The target is the ThiamineS protein from Methanococcales.

Target sequence: MDLTIKFFAKCREDFGEGLKISIDLDEVSILKLIEILENDYNLQLKEDFENGKIIVSKDFEIVSSNDVIDKNSEIGIYPPVSGG

Starting nanobody, numbered sequentially along the chain rather than by an antibody scheme: DVQLVESGGGLVNPGGSLRLSCAASGRTSSIIAMGWFRQAPGKEREFVVAINTRGGTADAVSLEGRFTISRDNAKNTVYLQINSLRPEDTAVYYCASMLRGSSGSYIRPGGYSYWGQGTLVTVSS

Predicted structure:
């Protein structure tokens, strides 16, 4: 499946605007995607994801580690919202 | 000690296509990814596309999928197919290699240790 990864705010400064990747899988969990991005694309995201320092969206909806991606999707990666 | 040689640049009409080549030689066994970057006059180097040794690819989002990377492992060569060329694609295109042990991002120039001399692509208006 093909995924579009976009980085926002501070994440965009750290990692760039984004990238489009191809994953030869029919489905992937959010946690597995983070591992793929870190291990295969050198995007150092796992520690921050596990510590709540980044938020992930799938097709503009916030998702968690156990959620599954099973079709071509847009994945957003954000820092957490500051208190208001 | 990796040497990268780009070729295939030239003058092309808008809407046209080009295929660039990047041949790697030297200590190529340490390469974990090869990528293409471009630099227009007065601009910083911009990520275009990369491919890793496992065949995974990454494309710049802003380029709308018009840029495709492929690899011939037997020749240690990567290719950049550029379709639907536009005047804003005019730039020097650089091939770069990322080595084992790099902690840099695929989409940042700093992750790549060796660079080619570049090949100029000019899209006429």
């Amino acid at each position: 499946m093909d995924l579009t990864i976009k980085f926002f705010a501070k994440c965009r400064e750290d990692f760039g605007e984004g990238l489009k990747i191809s994953i030869d899988l029919d489905e992937v969990s959010i946690l597995k995607l983070i591992e793929i991005l870190e291990n295969d694309y050198n995007l150092q995201l796992k520690e921050d994801f596990e510590n709540g320092k980044i938020i992930v969206s799938k097709d503009f909806e916030i998702v968690s580690s156990n959620d599954v991606i099973d079709k071509n999707s847009e994945i957003g990666i954000y820092p957490p919202v500051s208190g208001g | 000690d990796v040497q990268l040689v780009e070729s295939g640049g030239g003058l092309v009409n808008p809407g046209g296509s080009l295929r660039l080549s990047c041949a790697a030689s030297g200590r190529t066994s340490s390469i974990i990814a090869m990528g293409w970057f471009r630099q227009a006059p007065g601009k910083e180097r911009e990520f275009v596309v990369a491919i890793n040794t496992r065949g995974g690819t990454a494309d710049a989002v802003s380029l709308e999928g018009r840029f495709t990377i492929s690899r011939d492992n037997a020749k240690n060569t990567v290719y950049l197919q550029i379709n639907s060329l536009r005047p804003e694609d005019t730039a020097v295109y650089y091939c770069a290699s990322m080595l084992r042990g790099s902690s840099g991002s695929y989409i940042r120039p700093g992750g790549y240790s060796y660079w080619g001399q570049g090949t100029l692509v000019t899209v006429s208006s």

All structures and binding effects here come from prediction, and none has been measured.

## Mutant 1: N52M/G56Y/I107L

Computationally, the binder carrying N52M/G56Y/I107L binds less well than its parent, the starting design. In the parent's CDR2, Asn52 hydrogen-bonds to the backbone of target Asp40, and Gly56 only grazes target Tyr41. In CDR3, Ile107 rests against target Phe15, Gly16 and Leu19. Methionine cannot reproduce the amide's hydrogen bond, and tyrosine needs much more room than glycine. The mutant has no reliable modelled position on the target, however, so neither explanation can be checked. The edits are dropped.

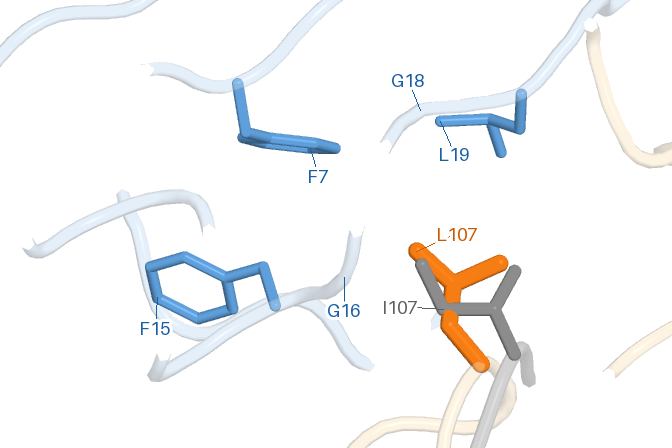
The I107L edit near target Phe7, Phe15 and Leu19, with the old side chain in gray, the new one in orange and target residues in blue. These views use one predicted model apiece and draw its polar contacts as dashes; a bond that most other predictions lack is treated as absent in the text.

## Mutant 2: A58F/R108N

The binder carrying A58F/R108N is predicted to underperform the parent. Ala58 in CDR2 lies against target Tyr41, while Arg108 in CDR3 donates a hydrogen bond to the backbone of target Glu13. Phenylalanine may crowd the first site, and asparagine may be too short to reach the second. The modelled complex is too uncertain to separate these possibilities, and the parent stays.

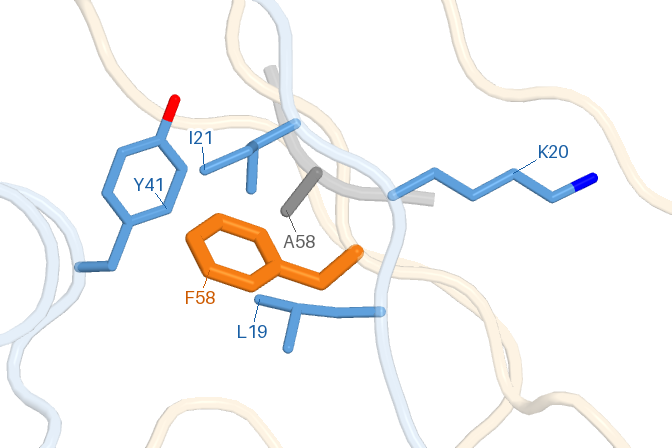
The A58F edit with target Leu19, Lys20, Ile21 and Tyr41.

## Mutant 3: T57W

The predicted outcome of T57W for engagement of the target is essentially no change. Thr57 in CDR2 hydrogen-bonds to target Tyr41 through its own backbone, so tryptophan can keep that bond. The indole adds contact with target Ser22, and binder Met98 now meets target Asn42. These additions bring no clear benefit, which suggests that the backbone matters more than the side chain at this position. Thr57 is retained.

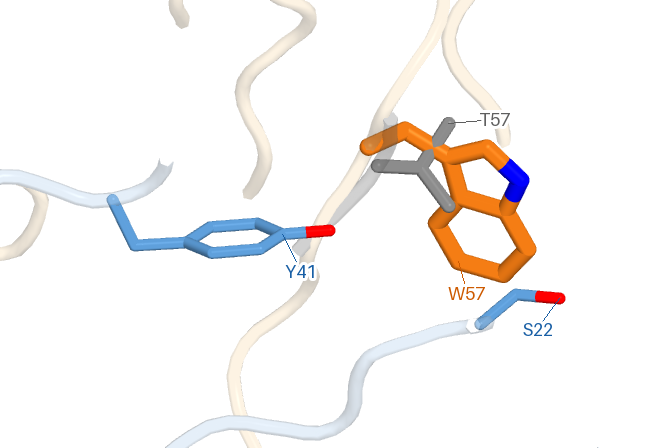
The T57W edit with target Ser22 and Tyr41.

## Mutant 4: D59W

D59W raises the binder's predicted affinity. Asp59 in CDR2 forms a backbone-to-backbone hydrogen bond with Lys20, in a strand of the target. Trp59 keeps it and lays its ring along target Lys20, Ile21 and Ser22. Binder Ser103 also gains a backbone hydrogen bond to target Gln44. Covering more of the strand may contribute to the gain, although one substitution cannot show that the ring itself is needed. This mutant becomes the parent.

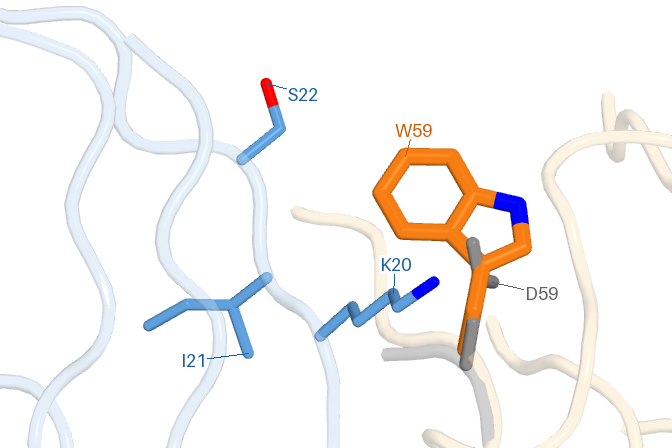
The D59W edit with target Lys20, Ile21 and Ser22.

## Mutant 5: A58E/S102Q/Y106V

Once A58E/S102Q/Y106V is in the sequence, expected affinity is far lower. In the parent, Ala58 contacts target Tyr41, and the backbone of Ser102 in CDR3 hydrogen-bonds to target Asn42. Tyr106, also in CDR3, leans on target Asp40 and Tyr41 and hydrogen-bonds to the Asp40 backbone. The mutant yields no dependable placement on the target. A carboxylate could be costly in the space alanine occupies, but all three edits alter contacting residues and none can be singled out. The parent is kept.

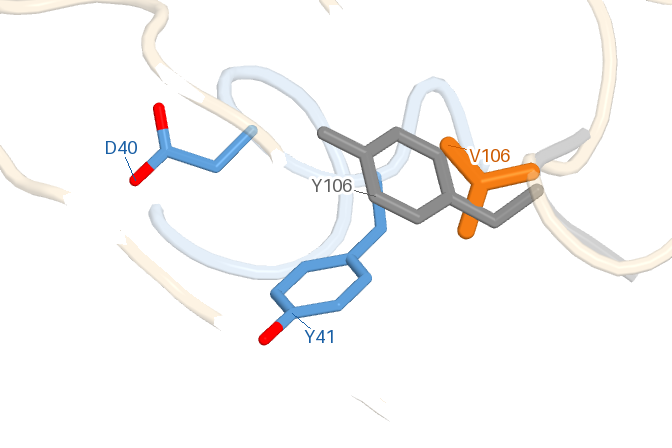
The Y106V edit with target Asp40 and Tyr41.

## Mutant 6: G104L

For G104L, the computed effect on binding is neutral. Gly104 in CDR3 makes a backbone hydrogen bond to target Asn42, and leucine keeps it without adding a contact of its own. Elsewhere, binder Asn52 regains its bond to target Asp40, and binder Ser105 meets target Leu43. In exchange, binder Thr57 loses a backbone bond to target Ser22, while binder Tyr106 and Ile107 ease away from target Asp40 and Leu19, respectively. The changes appear to cancel, and the edit is not kept.

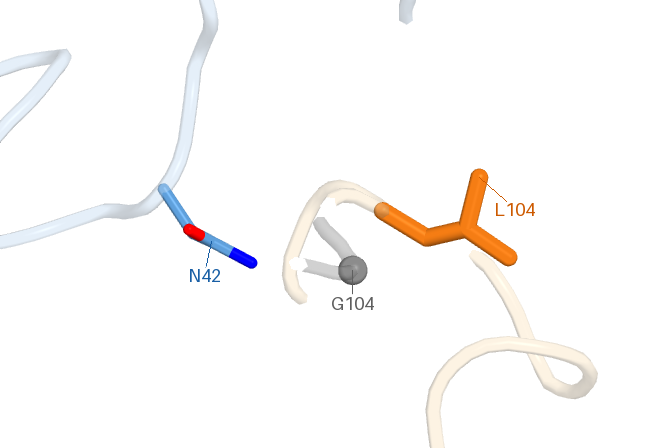
The G104L edit with target Asn42.

## Mutant 7: G104N

In the model, the binder carrying G104N binds comparably to the parent. The backbone hydrogen bond to target Asn42 again survives. Binder Asn52 regains its bond to target Asp40, but the contacts of binder Ser103 with target Gln44 and binder Ile107 with target Leu19 disappear. Since a polar and a nonpolar side chain give the same result, position 104 probably contributes through its main chain. Gly104 stays.

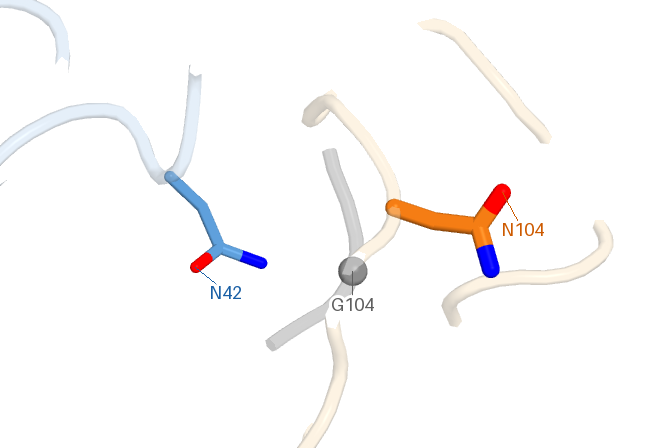
The G104N edit with target Asn42.

## Mutant 8: Y106P

The binder carrying Y106P is predicted to outperform the parent by a wide margin. Tyr106 touches target Asp40 and Tyr41 and hydrogen-bonds to the Asp40 backbone. Proline gives up Asp40 and settles against target Tyr41 and Leu43, a nonpolar surface where a helix runs into a loop.

Three other binder residues gain hydrogen bonds: Asn52 to the backbone of target Asp40, Ser105 to the backbone of target Phe15, and Val61, through its own backbone, to target Lys20. Binder Ser103 loses its bond to target Gln44. A plausible reading is that a smaller nonpolar residue fits this spot better than tyrosine and lets the surrounding interface close up. This mutant is the new parent.

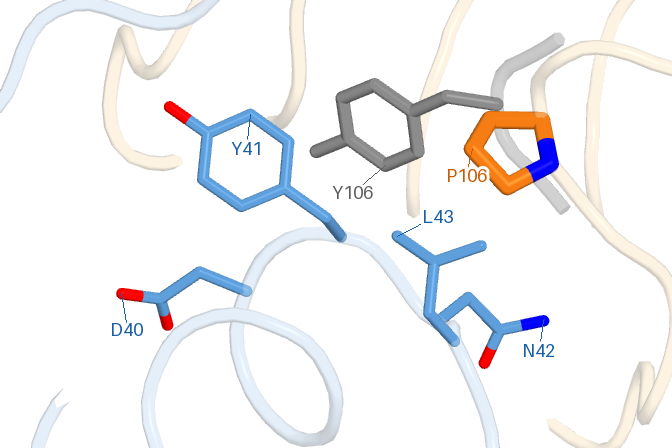
The Y106P edit with target Asp40, Tyr41, Asn42 and Leu43.

## Mutant 9: I107L

I107L leaves predicted engagement of the target about where it was. Ile107 contacts target Phe15, Gly18 and Leu19, and leucine contacts Gly16, Gly18 and Leu19. The two isomers offer similar hydrocarbon surface, and this patch seems to accept either. The result also makes I107L a less likely cause of the loss in mutant 1, though the parent there was different. Ile107 is retained.

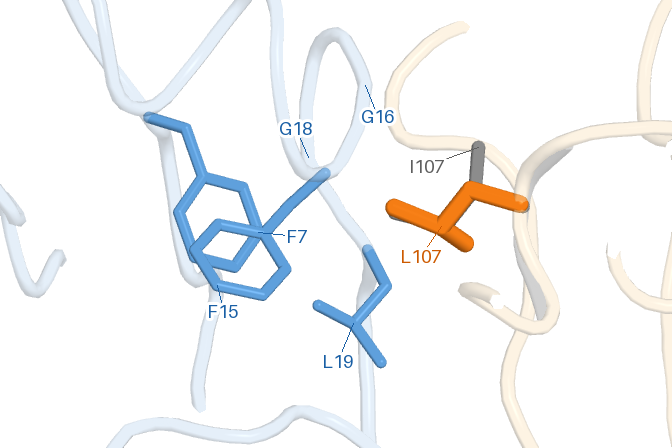
The I107L edit with target Phe7, Phe15, Gly16, Gly18 and Leu19.

## Mutant 10: A58P/S102N/R108Q

A58P/S102N/R108Q sharply lowers computed affinity. The parent's Ala58 sits against target Leu19 and Tyr41, Ser102 makes its backbone bond to target Asn42, and Arg108 hydrogen-bonds to the backbones of target Arg12 and Glu13. No trustworthy arrangement of the mutant complex emerges. Proline at 58 could distort the CDR2 backbone between two residues that hydrogen-bond to the target, but the other edits may contribute too. All three are discarded.

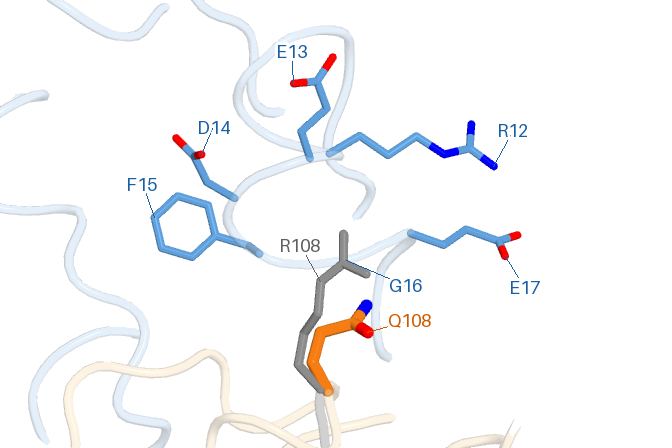
The R108Q edit with target Arg12 through Glu17, shown with the mutant laid onto the parent's pose.

## Mutant 11: G56K

With G56K in the sequence, predicted affinity is higher. Gly56 in CDR2 hardly reaches target Tyr41, whereas lysine lies against both Asp40 and Tyr41 at the end of a target helix. Its methylene chain can cover aromatic surface, and its positive charge may suit the acidic neighborhood, although no salt bridge is seen. Binder Trp59 loses contact with target Ile21, evidently an affordable cost. The edit is carried forward.

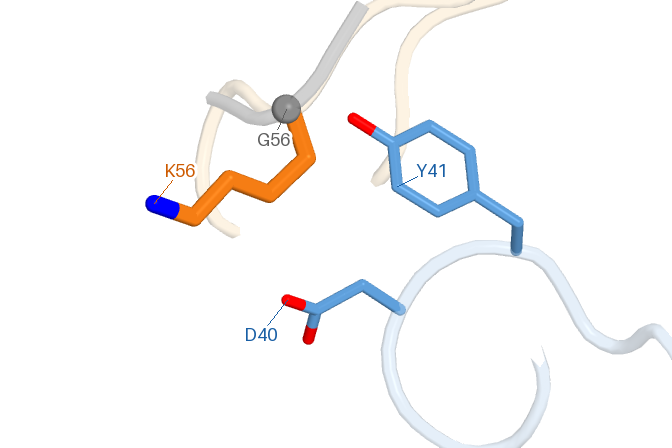
The G56K edit with target Asp40 and Tyr41.

## Mutant 12: A58Y/S103D/R108Y

For A58Y/S103D/R108Y, the modelled effect on binding is unfavorable. Tyr58 contacts target Leu19 and Tyr41, as alanine does. Ser103 in CDR3 only brushes target Asn42 and Gln44, and aspartate makes no lasting contact. Tyr108 keeps arginine's contacts with target Phe15 and Gly16 and its bond to the Glu13 backbone, adding one to the Arg12 backbone.

Nearby, binder Thr57 loses its backbone bond to target Tyr41. Binder Val61 trades target Thr4 for Glu17, and binder Ile107 trades target Leu19 for Gly16. These shifts would fit a large ring at 58 displacing its neighbors, but that edit is not isolated. The parent stands.

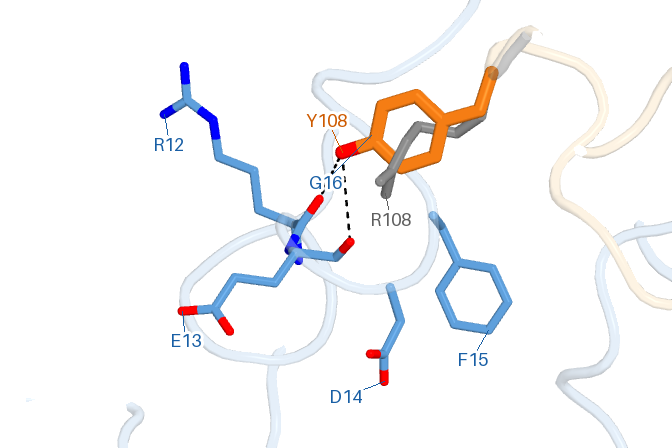
The R108Y edit with target Arg12 through Gly16.

## Mutant 13: A33I/R108L

Computationally, the binder carrying A33I/R108L binds better than the parent. Ala33 in CDR1 has no persistent contact with the target, while isoleucine reaches target Tyr41. Leu108 gives up arginine's hydrogen bond to target Glu13 but stays against Phe15 and Gly16, and binder Ile107 gains contact with target Gly16. Both edits put aliphatic side chains beside aromatic ones, so either or both could account for the gain. The Glu13 bond appears dispensable in this setting. Both edits pass into the parent.

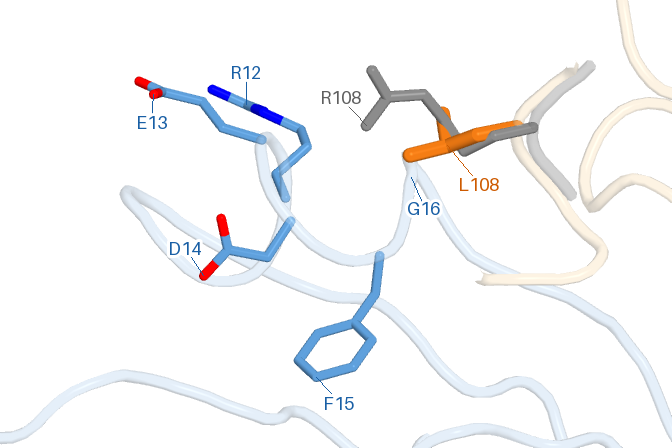
The R108L edit with target Arg12 through Gly16.

## Mutant 14: P106I

The binder carrying P106I is predicted to match the parent. Isoleucine contacts target Tyr41 and Leu43 just as proline does. The gain in mutant 8 therefore probably reflects a compact nonpolar fit more than proline's rigidity. It also cautions against blaming the similar valine for the loss in mutant 5. Pro106 stays.

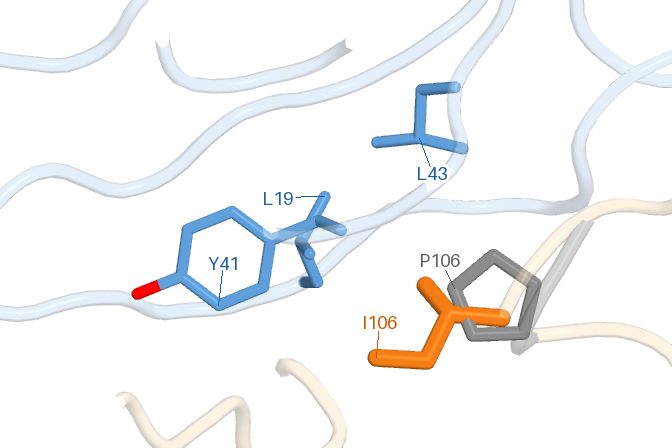
The P106I edit with target Leu19, Tyr41 and Leu43.

## Mutant 15: T57I/W59N/I107L

The predicted outcome of T57I/W59N/I107L is improved engagement of the target. Ile57 keeps the backbone bond to target Tyr41, and Asn59 keeps the one to target Lys20. In this parent, Trp59 no longer has steady side-chain contacts with the strand, so its ring may have become expendable. Leu107 holds on to target Phe7, Gly18 and Leu19 and exchanges Gly16 for Phe15. Binder Val61 and Leu63 both lose backbone bonds to target Lys20.

The contacts do not clearly explain the gain, and I107L alone was neutral in an earlier parent. All three edits are carried forward together.

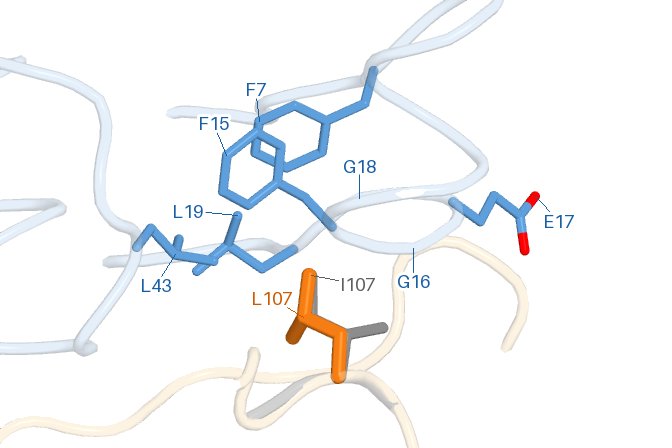
The I107L edit with target Phe7, Phe15, Leu19, Leu43 and neighboring residues.

## Mutant 16: N59E

N59E keeps computed affinity about the same. Glutamate makes the same backbone-to-backbone hydrogen bond with target Lys20 as asparagine, and forms no salt bridge with it. A negative charge is thus tolerated at 59, which argues against charge removal as the reason for the gain in mutant 4. Asn59 is retained.

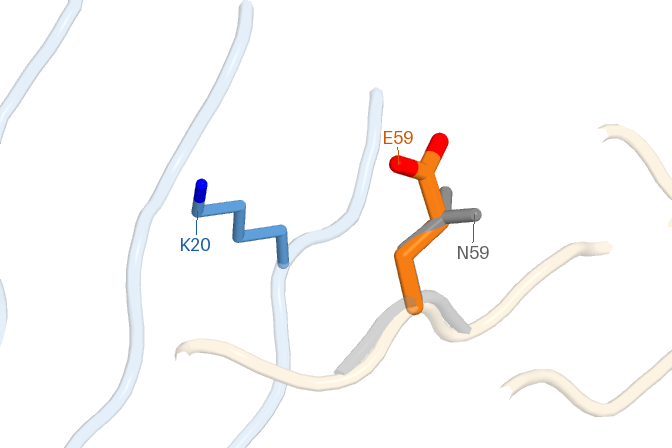
The N59E edit with target Lys20.

## The resulting design and what the target favors

The best design overall is mutant 15, which differs from the start by A33I/G56K/T57I/D59N/Y106P/I107L/R108L. It is predicted to bind far better than the starting nanobody, with a confidently modelled interface.

Final sequence: DVQLVESGGGLVNPGGSLRLSCAASGRTSSIIIMGWFRQAPGKEREFVVAINTRGKIANAVSLEGRFTISRDNAKNTVYLQINSLRPEDTAVYYCASMLRGSSGSPLLPGGYSYWGQGTLVTVSS

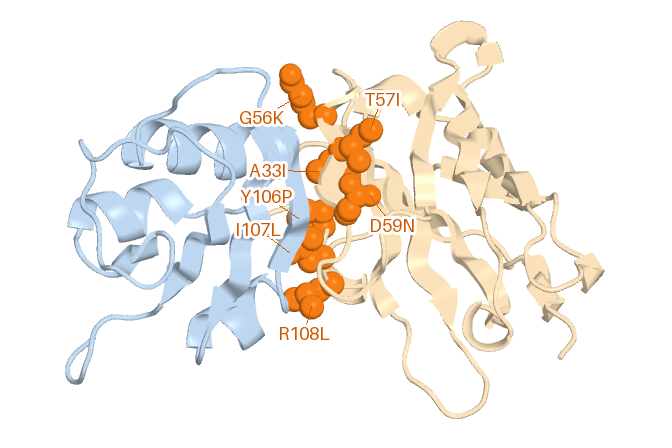
The whole final complex, with the target in pale blue, the binder in pale orange and the side chains that differ from the start as orange spheres.

The predictions favor a binder that surrounds target Tyr41 and covers the nonpolar surface formed by target Phe7, Phe15, Leu19 and Leu43. Binder position 106 gives the largest gain from a single edit and favors a compact nonpolar residue, with proline and isoleucine doing equally well. Position 107 takes isoleucine or leucine. Isoleucine at 33, beside target Tyr41, and leucine at 108, beside target Phe15, are favored as a pair. Lysine is preferred over glycine at 56, where it reaches target Asp40 and Tyr41.

Polar contacts hold the edges. Binder Asn52 hydrogen-bonds to the backbone of target Asp40, and binder Arg54 forms a salt bridge with that residue, though Arg54 is never varied. The binder's backbone bonds to target Tyr41 from position 57, to Lys20 from 59, and to Asn42 from 102 and 104. Positions 57, 59 and 104 keep these bonds with quite different side chains, and extra bulk at 57 or 104 brings no predicted benefit.

The predictions argue against tyrosine at 106 and favor leaving alanine at 58, against target Leu19 and Tyr41. Every mutant that replaces Ala58, whether with an aromatic, an acid or proline, is predicted to bind worse, as are those that replace Asn52 or Ser102. Each of these carries other edits as well, so keeping those three residues is a precaution rather than a demonstrated requirement.